Antibody recognition of an Acb2/Tad1 hairpin domain-containing protein

A tryptophan, preceded by two methionines and set among charged residues, distinguishes a helical stretch of the target, an Acb2/Tad1 hairpin domain-containing protein. The binder was an antibody Fv, with VH and VL each numbered sequentially along the chain shown.

Target sequence: MTKSNGFVQVKWQDGVVTDNGVNGVQINDVLNVALERLQELNKQYPCRENSIAITKLEEAMMWQDKRTKDRVKRGVEGTYQA

Starting design: VH: QVQLQESGPGLVKPSETLSLTCTVSGFPVTISAMHWVRQAPGKGLEWLGVIYFDGDKDYNTPFTSRLTISVDTSKNQFSLKLSSVTAADTAVYYCARSLSTPFRHWGQGTLVTVSS VL: EIVLTQSPDFQSVTPKEKVTITCRASQSVRIYLHWYQQKPDQSPKLLIKHISSLQSGIPSRFSGSGSGTDFTLTINSLEAEDAATYYCQQSYGAPDTFGQGTKLEIK

The predicted pose of the binder on its target:
């Protein structure tokens, strides 16, 4: 939930969702904040380094999404089971 | 500029295989999840399946025995084959790219009619 | 499979009015709920991702809200160009699924 000019403050999900409900963020929530800011900057000031960084963030987010989808498919998302 | 373009026959006979290609420009197919979605005339959107950049695939349950999604990285293309088609497979077929989960980029769609 | 149920299926609306479309998921999809607009003979267009994040180029009259299983797309002051079919979509669990759609027409 941190905005521009604020400190970076993150409340991570504490404990598994099935036991504790949703009480914080996951990795992709934070990655999305960074991705959106980089996309905004790269639109205004295009450069190779930012374009590469955007790509790498998108790849990281895709792997996290794929992990979540696999866990949902197996019925284990929000639990301690791998 | 990211662009997706579906191509393939607009008419397919019953019991034959529907074959479509999505040509991608503006990014390599190797860095995204690539999807097929269809829409029967007057109906809603139906997700068919996905191929990930590592070659892993996932198909919607009704299609697991008939659907094949593949990628050709040298041509920056990915493809759909749907075997044993019937009139129920008549639809507009879209290719789409997911980026951080939602479908941000879509092709314009191609109508495939299954008819004798 | 996660089922998304939209309400209403159809709505005839006067310009400048506020429109609310709901989407209910059969189980929690966390933040992975997205909204698309589809005009006749066009491909769907992403409006809002992750419940409330408005896509670049989409007018600020569109907004999204909700959590978990209950989600809302709001158009605060309807324009004639907003006549379209709207879909919610979840990407939390495979298979990806869409709501059945909500068609908006202008009176």
């Amino acid at each position: 939930m941190t905005k521009s000019n604020g400190f970076v403050q993150v409340k991570w999900q504490d404990g598994v969702v099935t036991d504790n409900g949703v009480n914080g963020v996951q990795i992709n929530d934070v990655l999305n904040v960074a991705l959106e800011r980089l996309q905004e900057l790269n639109k205004q000031y295009p450069c190779r380094e930012n374009s590469i960084a955007i790509t790498k963030l998108e790849e990281a987010m895709m792997w996290q999404d794929k992990r979540t989808k696999d866990r949902v498919k197996r019925g284990v998302e929000g639990t301690y089971q791998a | 500029q990211v662009q997706l373009q579906e191509s393939g026959p607009g008419l397919v006979k019953p019991s034959e295989t529907l074959s479509l290609t999505c040509t991608v420009s503006g990014f390599p197919v190797t860095i995204s999840a690539m999807h097929w979605v269809r829409q029967a005339p007057g109906k809603g959107l139906e997700w068919l399946g996905v191929i990930y950049f590592d070659g892993d695939k996932d198909y919607n349950t009704p299609f697991t025995s008939r659907l094949t999604i593949s990628v050709d990285t040298s041509k920056n293309q990915f493809s759909l084959k749907l075997s044993s088609v019937t009139a129920a497979d008549t639809a507009v077929y879209y290719c789409a790219r997911s980026l951080s989960t939602p479908f941000r980029h879509w092709g314009q769609g191609t109508l495939v009619t299954v008819s004798s | 499979e996660i089922v998304l149920t939209q309400s209403p299926d159809f709505q005839s609306v006067t310009p400048k009015e506020k429109v609310t479309i709901t989407c209910r998921a059969s189980q929690s999809v966390r933040i992975y709920l997205h909204w698309y607009q589809q005009k006749p003979d066009q491909s769907p267009k992403l409006l809002i991702k992750h419940i409330s994040s408005l896509q670049s180029g989409i007018p600020s009259r569109f907004s999204g809200s909700g959590s978990g299983t209950d989600f809302t797309l709001t158009i605060n002051s309807l324009e004639a160009e907003d006549a379209a079919t709207y879909y919610c979509q979840q990407s939390y669990g495979a298979p990806d699924t869409f709501g059945q759609g909500t068609k908006l027409e202008i009176k």

All structures were predicted, and every verdict on binding was computed from their interfaces rather than measured. Each variant was made from, and compared with, the best design so far, called the incumbent. The first incumbent, the starting design, could not be placed reliably on the target.

1. VL S53Y, in CDR-L2, left predicted affinity about the same. Exchanging a small hydroxyl side chain for a large aromatic one produced no dependable binding mode, so there were no contacts to compare.

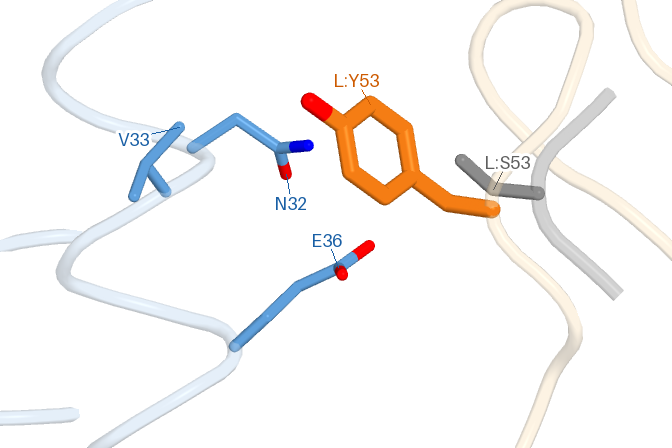
VL S53Y is shown with target Asn32, Val33 and Glu36, with the old side chain gray, the new one orange and target residues blue. Each close-up shows one of several predicted models, with close polar atoms joined by dashes; the text follows the consensus of the predictions, so the two can differ.

2. VL S53R scored level with the incumbent. A long, positively charged side chain did no more than tyrosine to settle the antibody's placement, suggesting that this position alone offered little leverage.

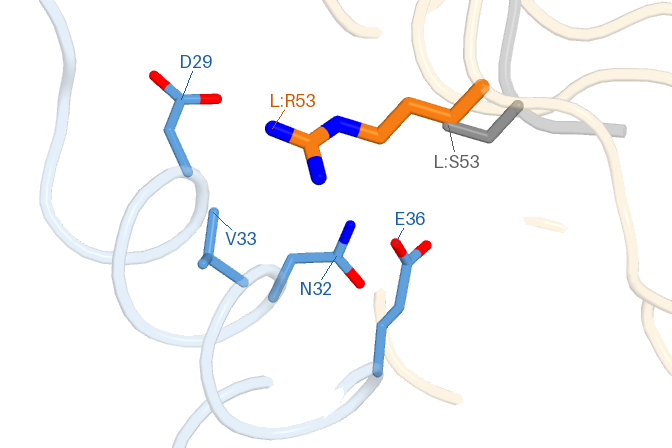
VL S53R is shown with target Asp29, Asn32, Val33 and Glu36.

3. With VH L99P, in CDR-H3, predicted affinity hardly moved. Proline restricts the backbone and removes an amide hydrogen, but the complex was too uncertain with either residue to reveal any effect on contacts.

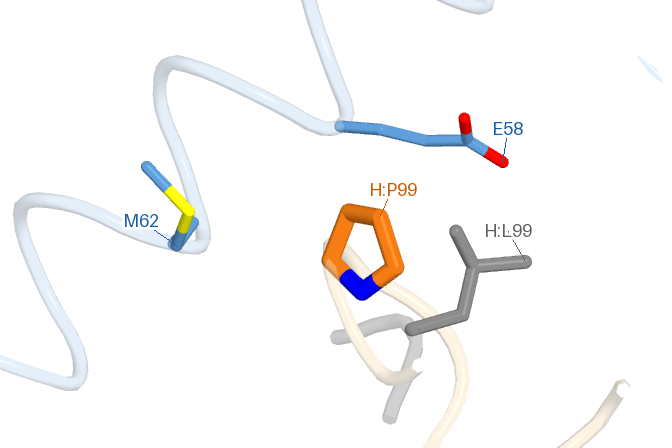
VH L99P is shown with target Glu58 and Met62.

4. VH S32E + VH A33L + VL G93E scored below the incumbent. The variant added an acid and a larger hydrophobic group to CDR-H1 and another acid to CDR-L3. Its position on the target remained unresolved, and the decline could not be traced to one mutation.

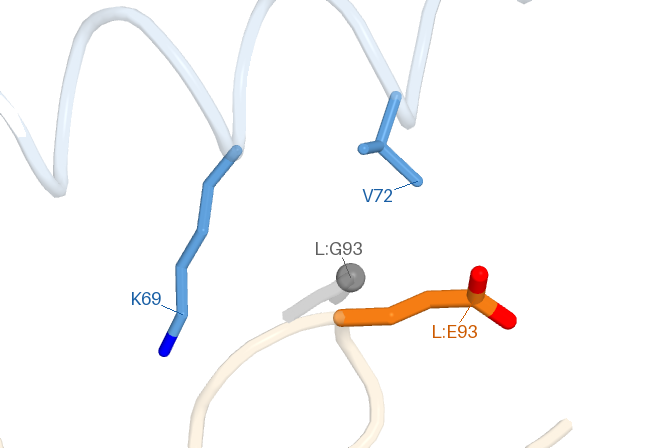
VL G93E is shown with target Lys69 and Val72.

5. For VH L99Y + VL S91M + VL D96L, predicted affinity fell. CDR-H3 acquired an aromatic ring, while CDR-L3 traded a hydroxyl and a carboxylate for nonpolar groups. Neither model offered trustworthy contacts to explain the loss.

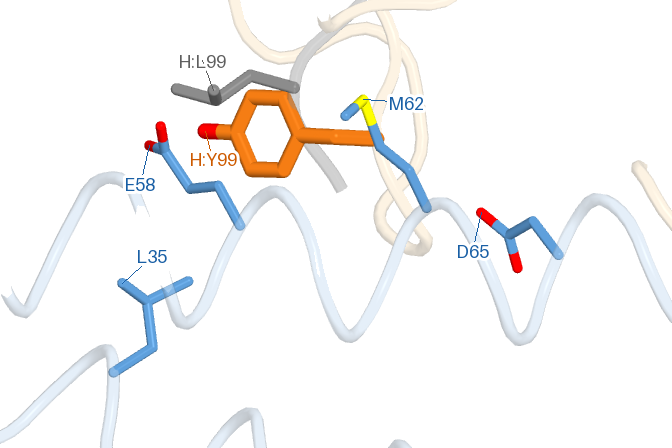
VH L99Y is shown with target Leu35, Glu58, Met62 and Asp65.

6. VL Y92R, in CDR-L3, made no appreciable difference to predicted affinity. Replacing the ring with a positive charge left the binding geometry undefined, and the starting design remained the incumbent.

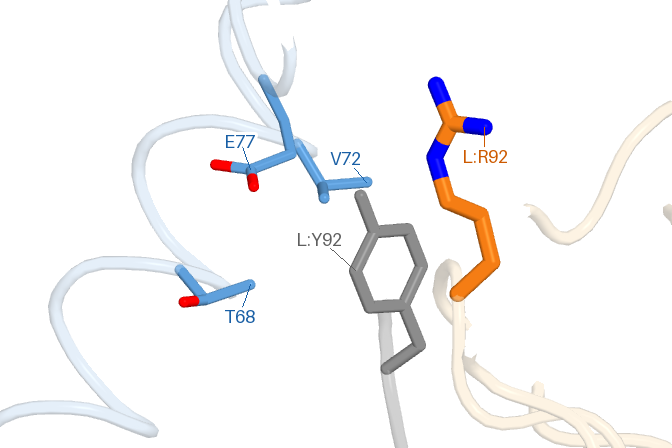
VL Y92R is shown with target Thr68, Val72 and Glu77.

7. VH A33F + VH T101L + VL I31T scored above the incumbent and replaced it. A credible binding mode now emerged. VH Phe33, in CDR-H1, lay against target Asp65 and Lys66, and VH Leu101, in CDR-H3, against target Asp65 and Lys69. VL Thr31, in CDR-L1, made no consistent contact. The larger nonpolar groups plausibly helped by covering the carbon portions of those charged side chains, although no mutation was tested alone.

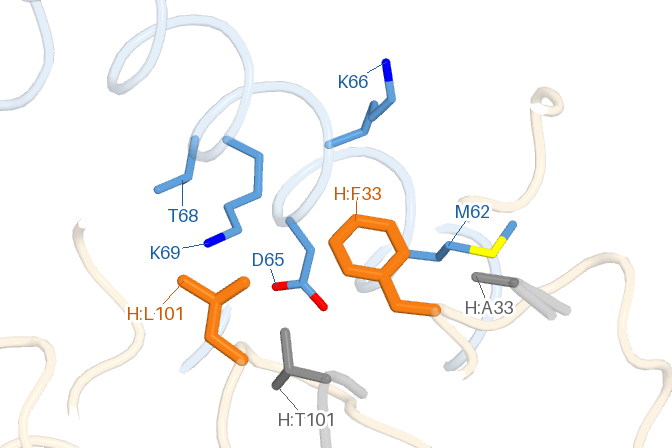
VH A33F + VH T101L are shown with target Met62, Asp65, Lys66, Thr68 and Lys69.

8. With VH D56Y + VH S100R + VL R30L, predicted affinity fell. In the incumbent, VH Asp56 of CDR-H2 formed a salt bridge with target Lys66, despite lying near the like charge of target Asp70. VH Ser100 of CDR-H3 made a backbone hydrogen bond to target Asp65, and VL Arg30 of CDR-L1 grazed target Glu77 and Gly78. The variant could no longer be placed with confidence. Losing the salt bridge or crowding CDR-H3 may have contributed, but the effects could not be separated.

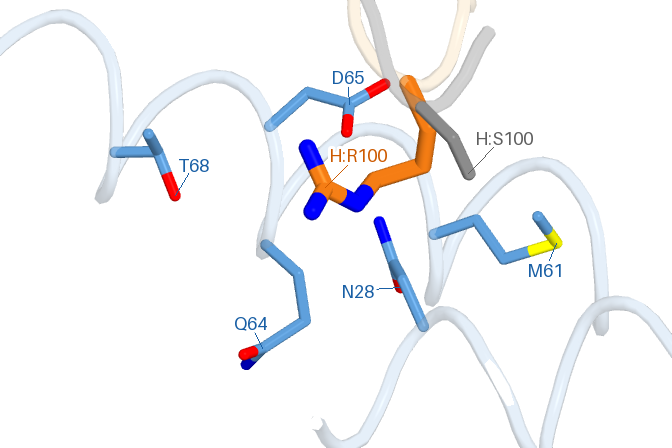
VH S100R is shown with target Asn28, Met61, Gln64, Asp65 and Thr68, with the variant laid onto the earlier design's pose.

9. VL Y32Q, in CDR-L1, scored on a par with the incumbent and was not kept. The tyrosine had rested on target Thr68, whereas glutamine found no steady partner, and VH Ile31 also lost its contact with target Met62. Neither contact appeared essential.

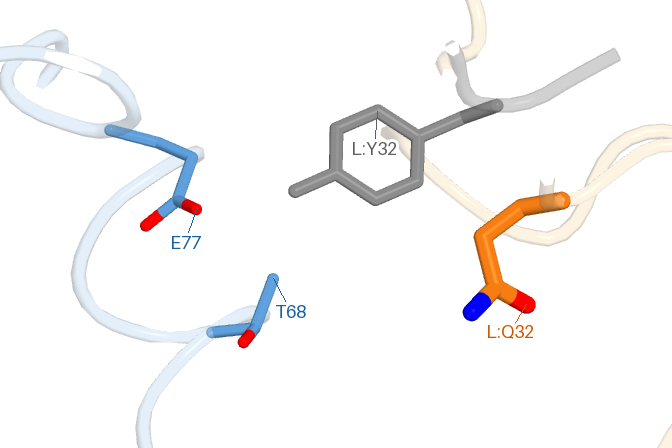
VL Y32Q is shown with target Thr68 and Glu77.

10. VH F53Y, in CDR-H2, lowered predicted affinity. Phenylalanine had nestled against target Met62, Trp63 and Lys66, and adding a single hydroxyl left the whole binding mode uncertain. This largely nonpolar patch may have lacked either room or a hydrogen-bonding partner for the new group.

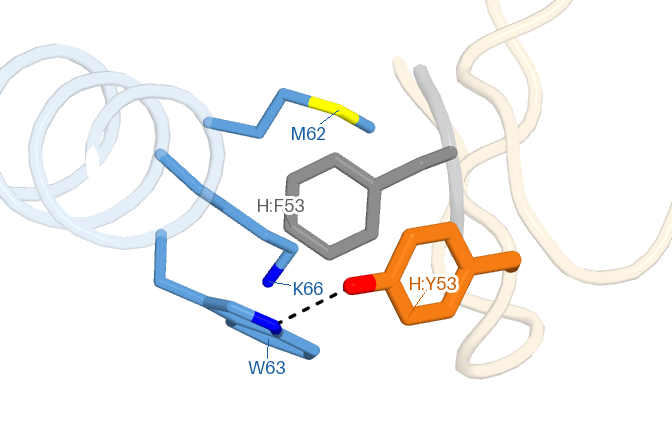
VH F53Y is shown with target Met62, Trp63 and Lys66.

11. With VH F53I, predicted affinity rose, and the mutation was carried forward. Isoleucine kept the contacts with target Met62 and Trp63 but gave up Lys66. Elsewhere, VH Asp54 came to rest on target Trp63, VH Arg97 met target Met62, and VH Leu101 gained a backbone hydrogen bond to target Asp65, while VH Ile31 parted from Met62. The smaller, branched side chain probably preserved the hydrophobic match while letting its neighbours seat better.

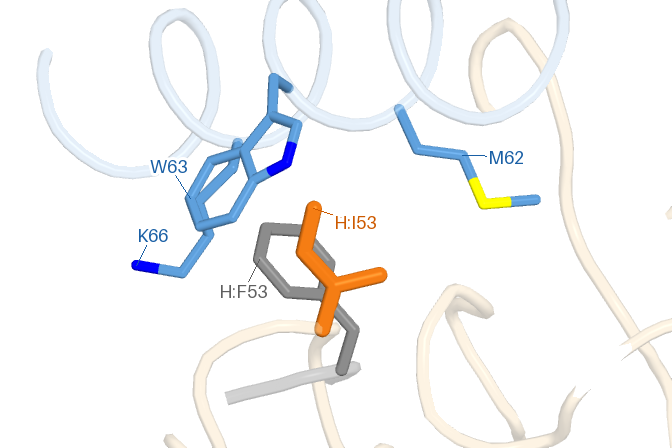
VH F53I is shown with target Met62, Trp63 and Lys66.

12. VL Q55H, in CDR-L2, scored above the incumbent and took its place. Neither glutamine nor histidine touched the target consistently, so the contacts did not explain the gain.

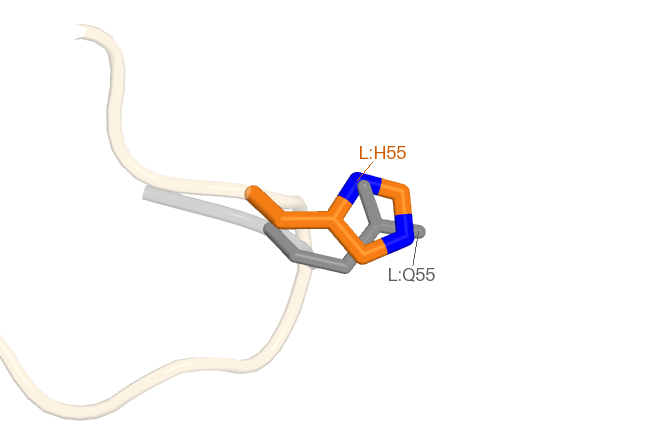
VL Q55H is shown with no target residue close enough to be drawn.

13. For VH D54F, in CDR-H2, predicted affinity fell sharply. Aspartate had lain against target Trp63 and Lys66 and formed a salt bridge with the lysine. Phenylalanine retained only the tryptophan contact. VH Arg97 also lost touch with target Met62, while VL Thr31 picked up target Val22. Loss of the charge pair was the likeliest cause, and an aromatic partner for the tryptophan was evidently no substitute.

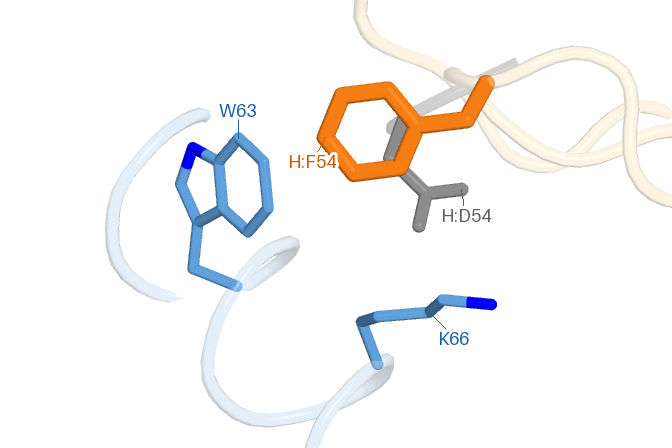
VH D54F is shown with target Trp63 and Lys66.

14. VH I53F, which restored the original residue, scored below the incumbent. The ring reached target Lys66 again, in addition to Met62 and Trp63, and VL Tyr92 gained contact with target Glu77. However, VH Phe33 lost its packing against Met62, as did VH Asp54 against Trp63 and Lys66. This supported the inference that the ring made its extra contact at its neighbours' expense.

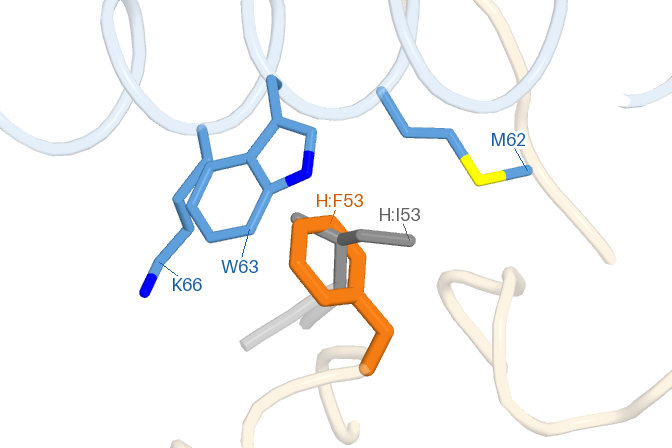
VH I53F is shown with target Met62, Trp63 and Lys66.

15. VH D56E left predicted affinity essentially unchanged, and aspartate was retained. The longer acid preserved the salt bridge to target Lys66, leaned against that residue and formed another bridge to target Lys73. It also approached target Asp70, where repulsion may have cancelled the benefit.

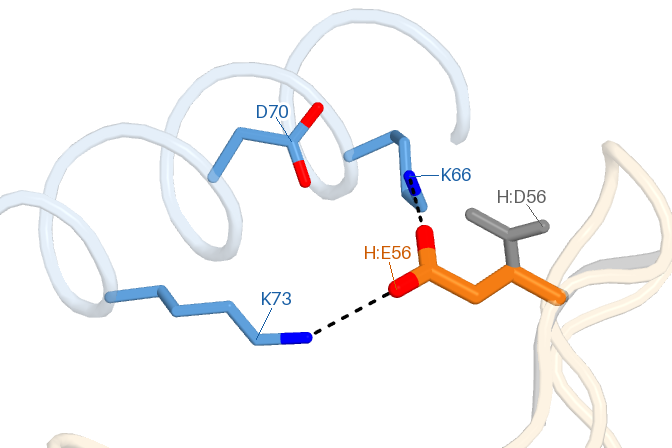
VH D56E is shown with target Lys66, Asp70 and Lys73.

16. VL G93Y, in CDR-L3, scored about even with the incumbent and was not adopted. Glycine had only brushed target Val72, whereas tyrosine packed against it. VL Tyr92 gained contact with target Glu77, but VL Tyr32 lost its hydrogen bond to that residue, so the changes may have balanced out.

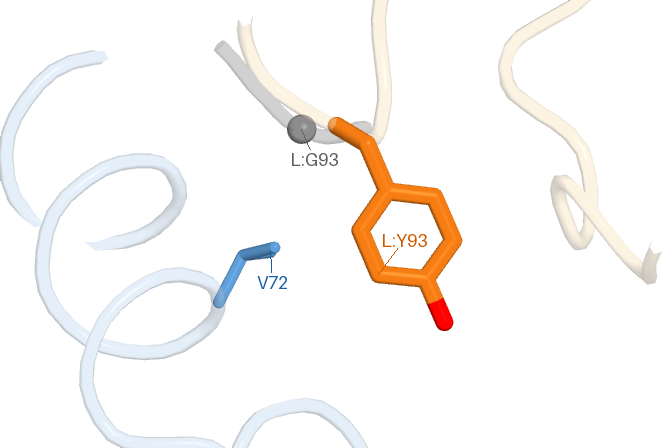
VL G93Y is shown with target Val72.

The best design overall was variant 12, which carried VH A33F + VH F53I + VH T101L + VL I31T + VL Q55H. It scored far above the starting design, although its interface was predicted with only moderate confidence.

Final design: VH: QVQLQESGPGLVKPSETLSLTCTVSGFPVTISFMHWVRQAPGKGLEWLGVIYIDGDKDYNTPFTSRLTISVDTSKNQFSLKLSSVTAADTAVYYCARSLSLPFRHWGQGTLVTVSS VL: EIVLTQSPDFQSVTPKEKVTITCRASQSVRTYLHWYQQKPDQSPKLLIKHISSLHSGIPSRFSGSGSGTDFTLTINSLEAEDAATYYCQQSYGAPDTFGQGTKLEIK

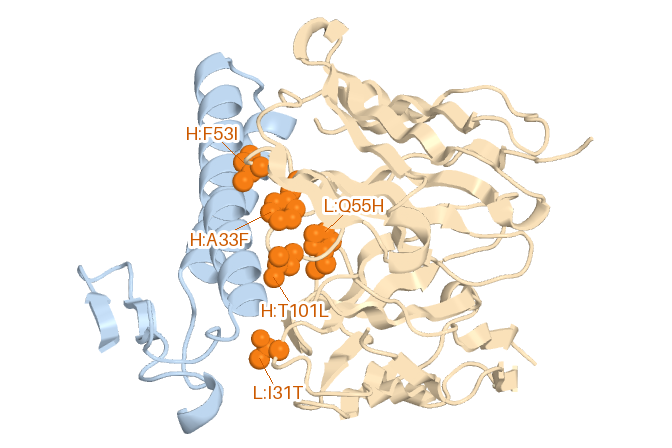
The whole final complex is shown with the target pale blue, the binder pale orange and the side chains that differ from the start as orange spheres.

Against this target, the predictions favored a nonpolar centre bordered by complementary charges, supplied mostly by VH. At VH position 53, facing target Met62 and Trp63, isoleucine was preferred to phenylalanine, and phenylalanine to tyrosine. The bulky hydrophobic side chains of VH Phe33 and Leu101 together covered target Met62, Asp65, Lys66 and Lys69, though their benefit was seen only jointly with VL Thr31. VH Leu99 extended the packing to target Glu58 and Met61. VL His55 was favored for no visible structural reason.

Around that centre, the modelled interface paired the target's lysines with acids: VH Asp54 and Asp56 with Lys66, VL Asp96 with Lys69, and VH Asp58 with Lys73. The evidence was strongest for Asp54, while position 56 accepted either acid. VH Arg97 supplied the opposite charge for target Glu58, and the backbone at VH positions 100 and 101 hydrogen-bonded to target Asp65.

Changes in packing at VL positions 32 and 93 counted for little. Above all, the predictions favored keeping a compact hydrophobic residue at VH position 53 beside a carboxylate at position 54, and avoiding an aromatic ring at either.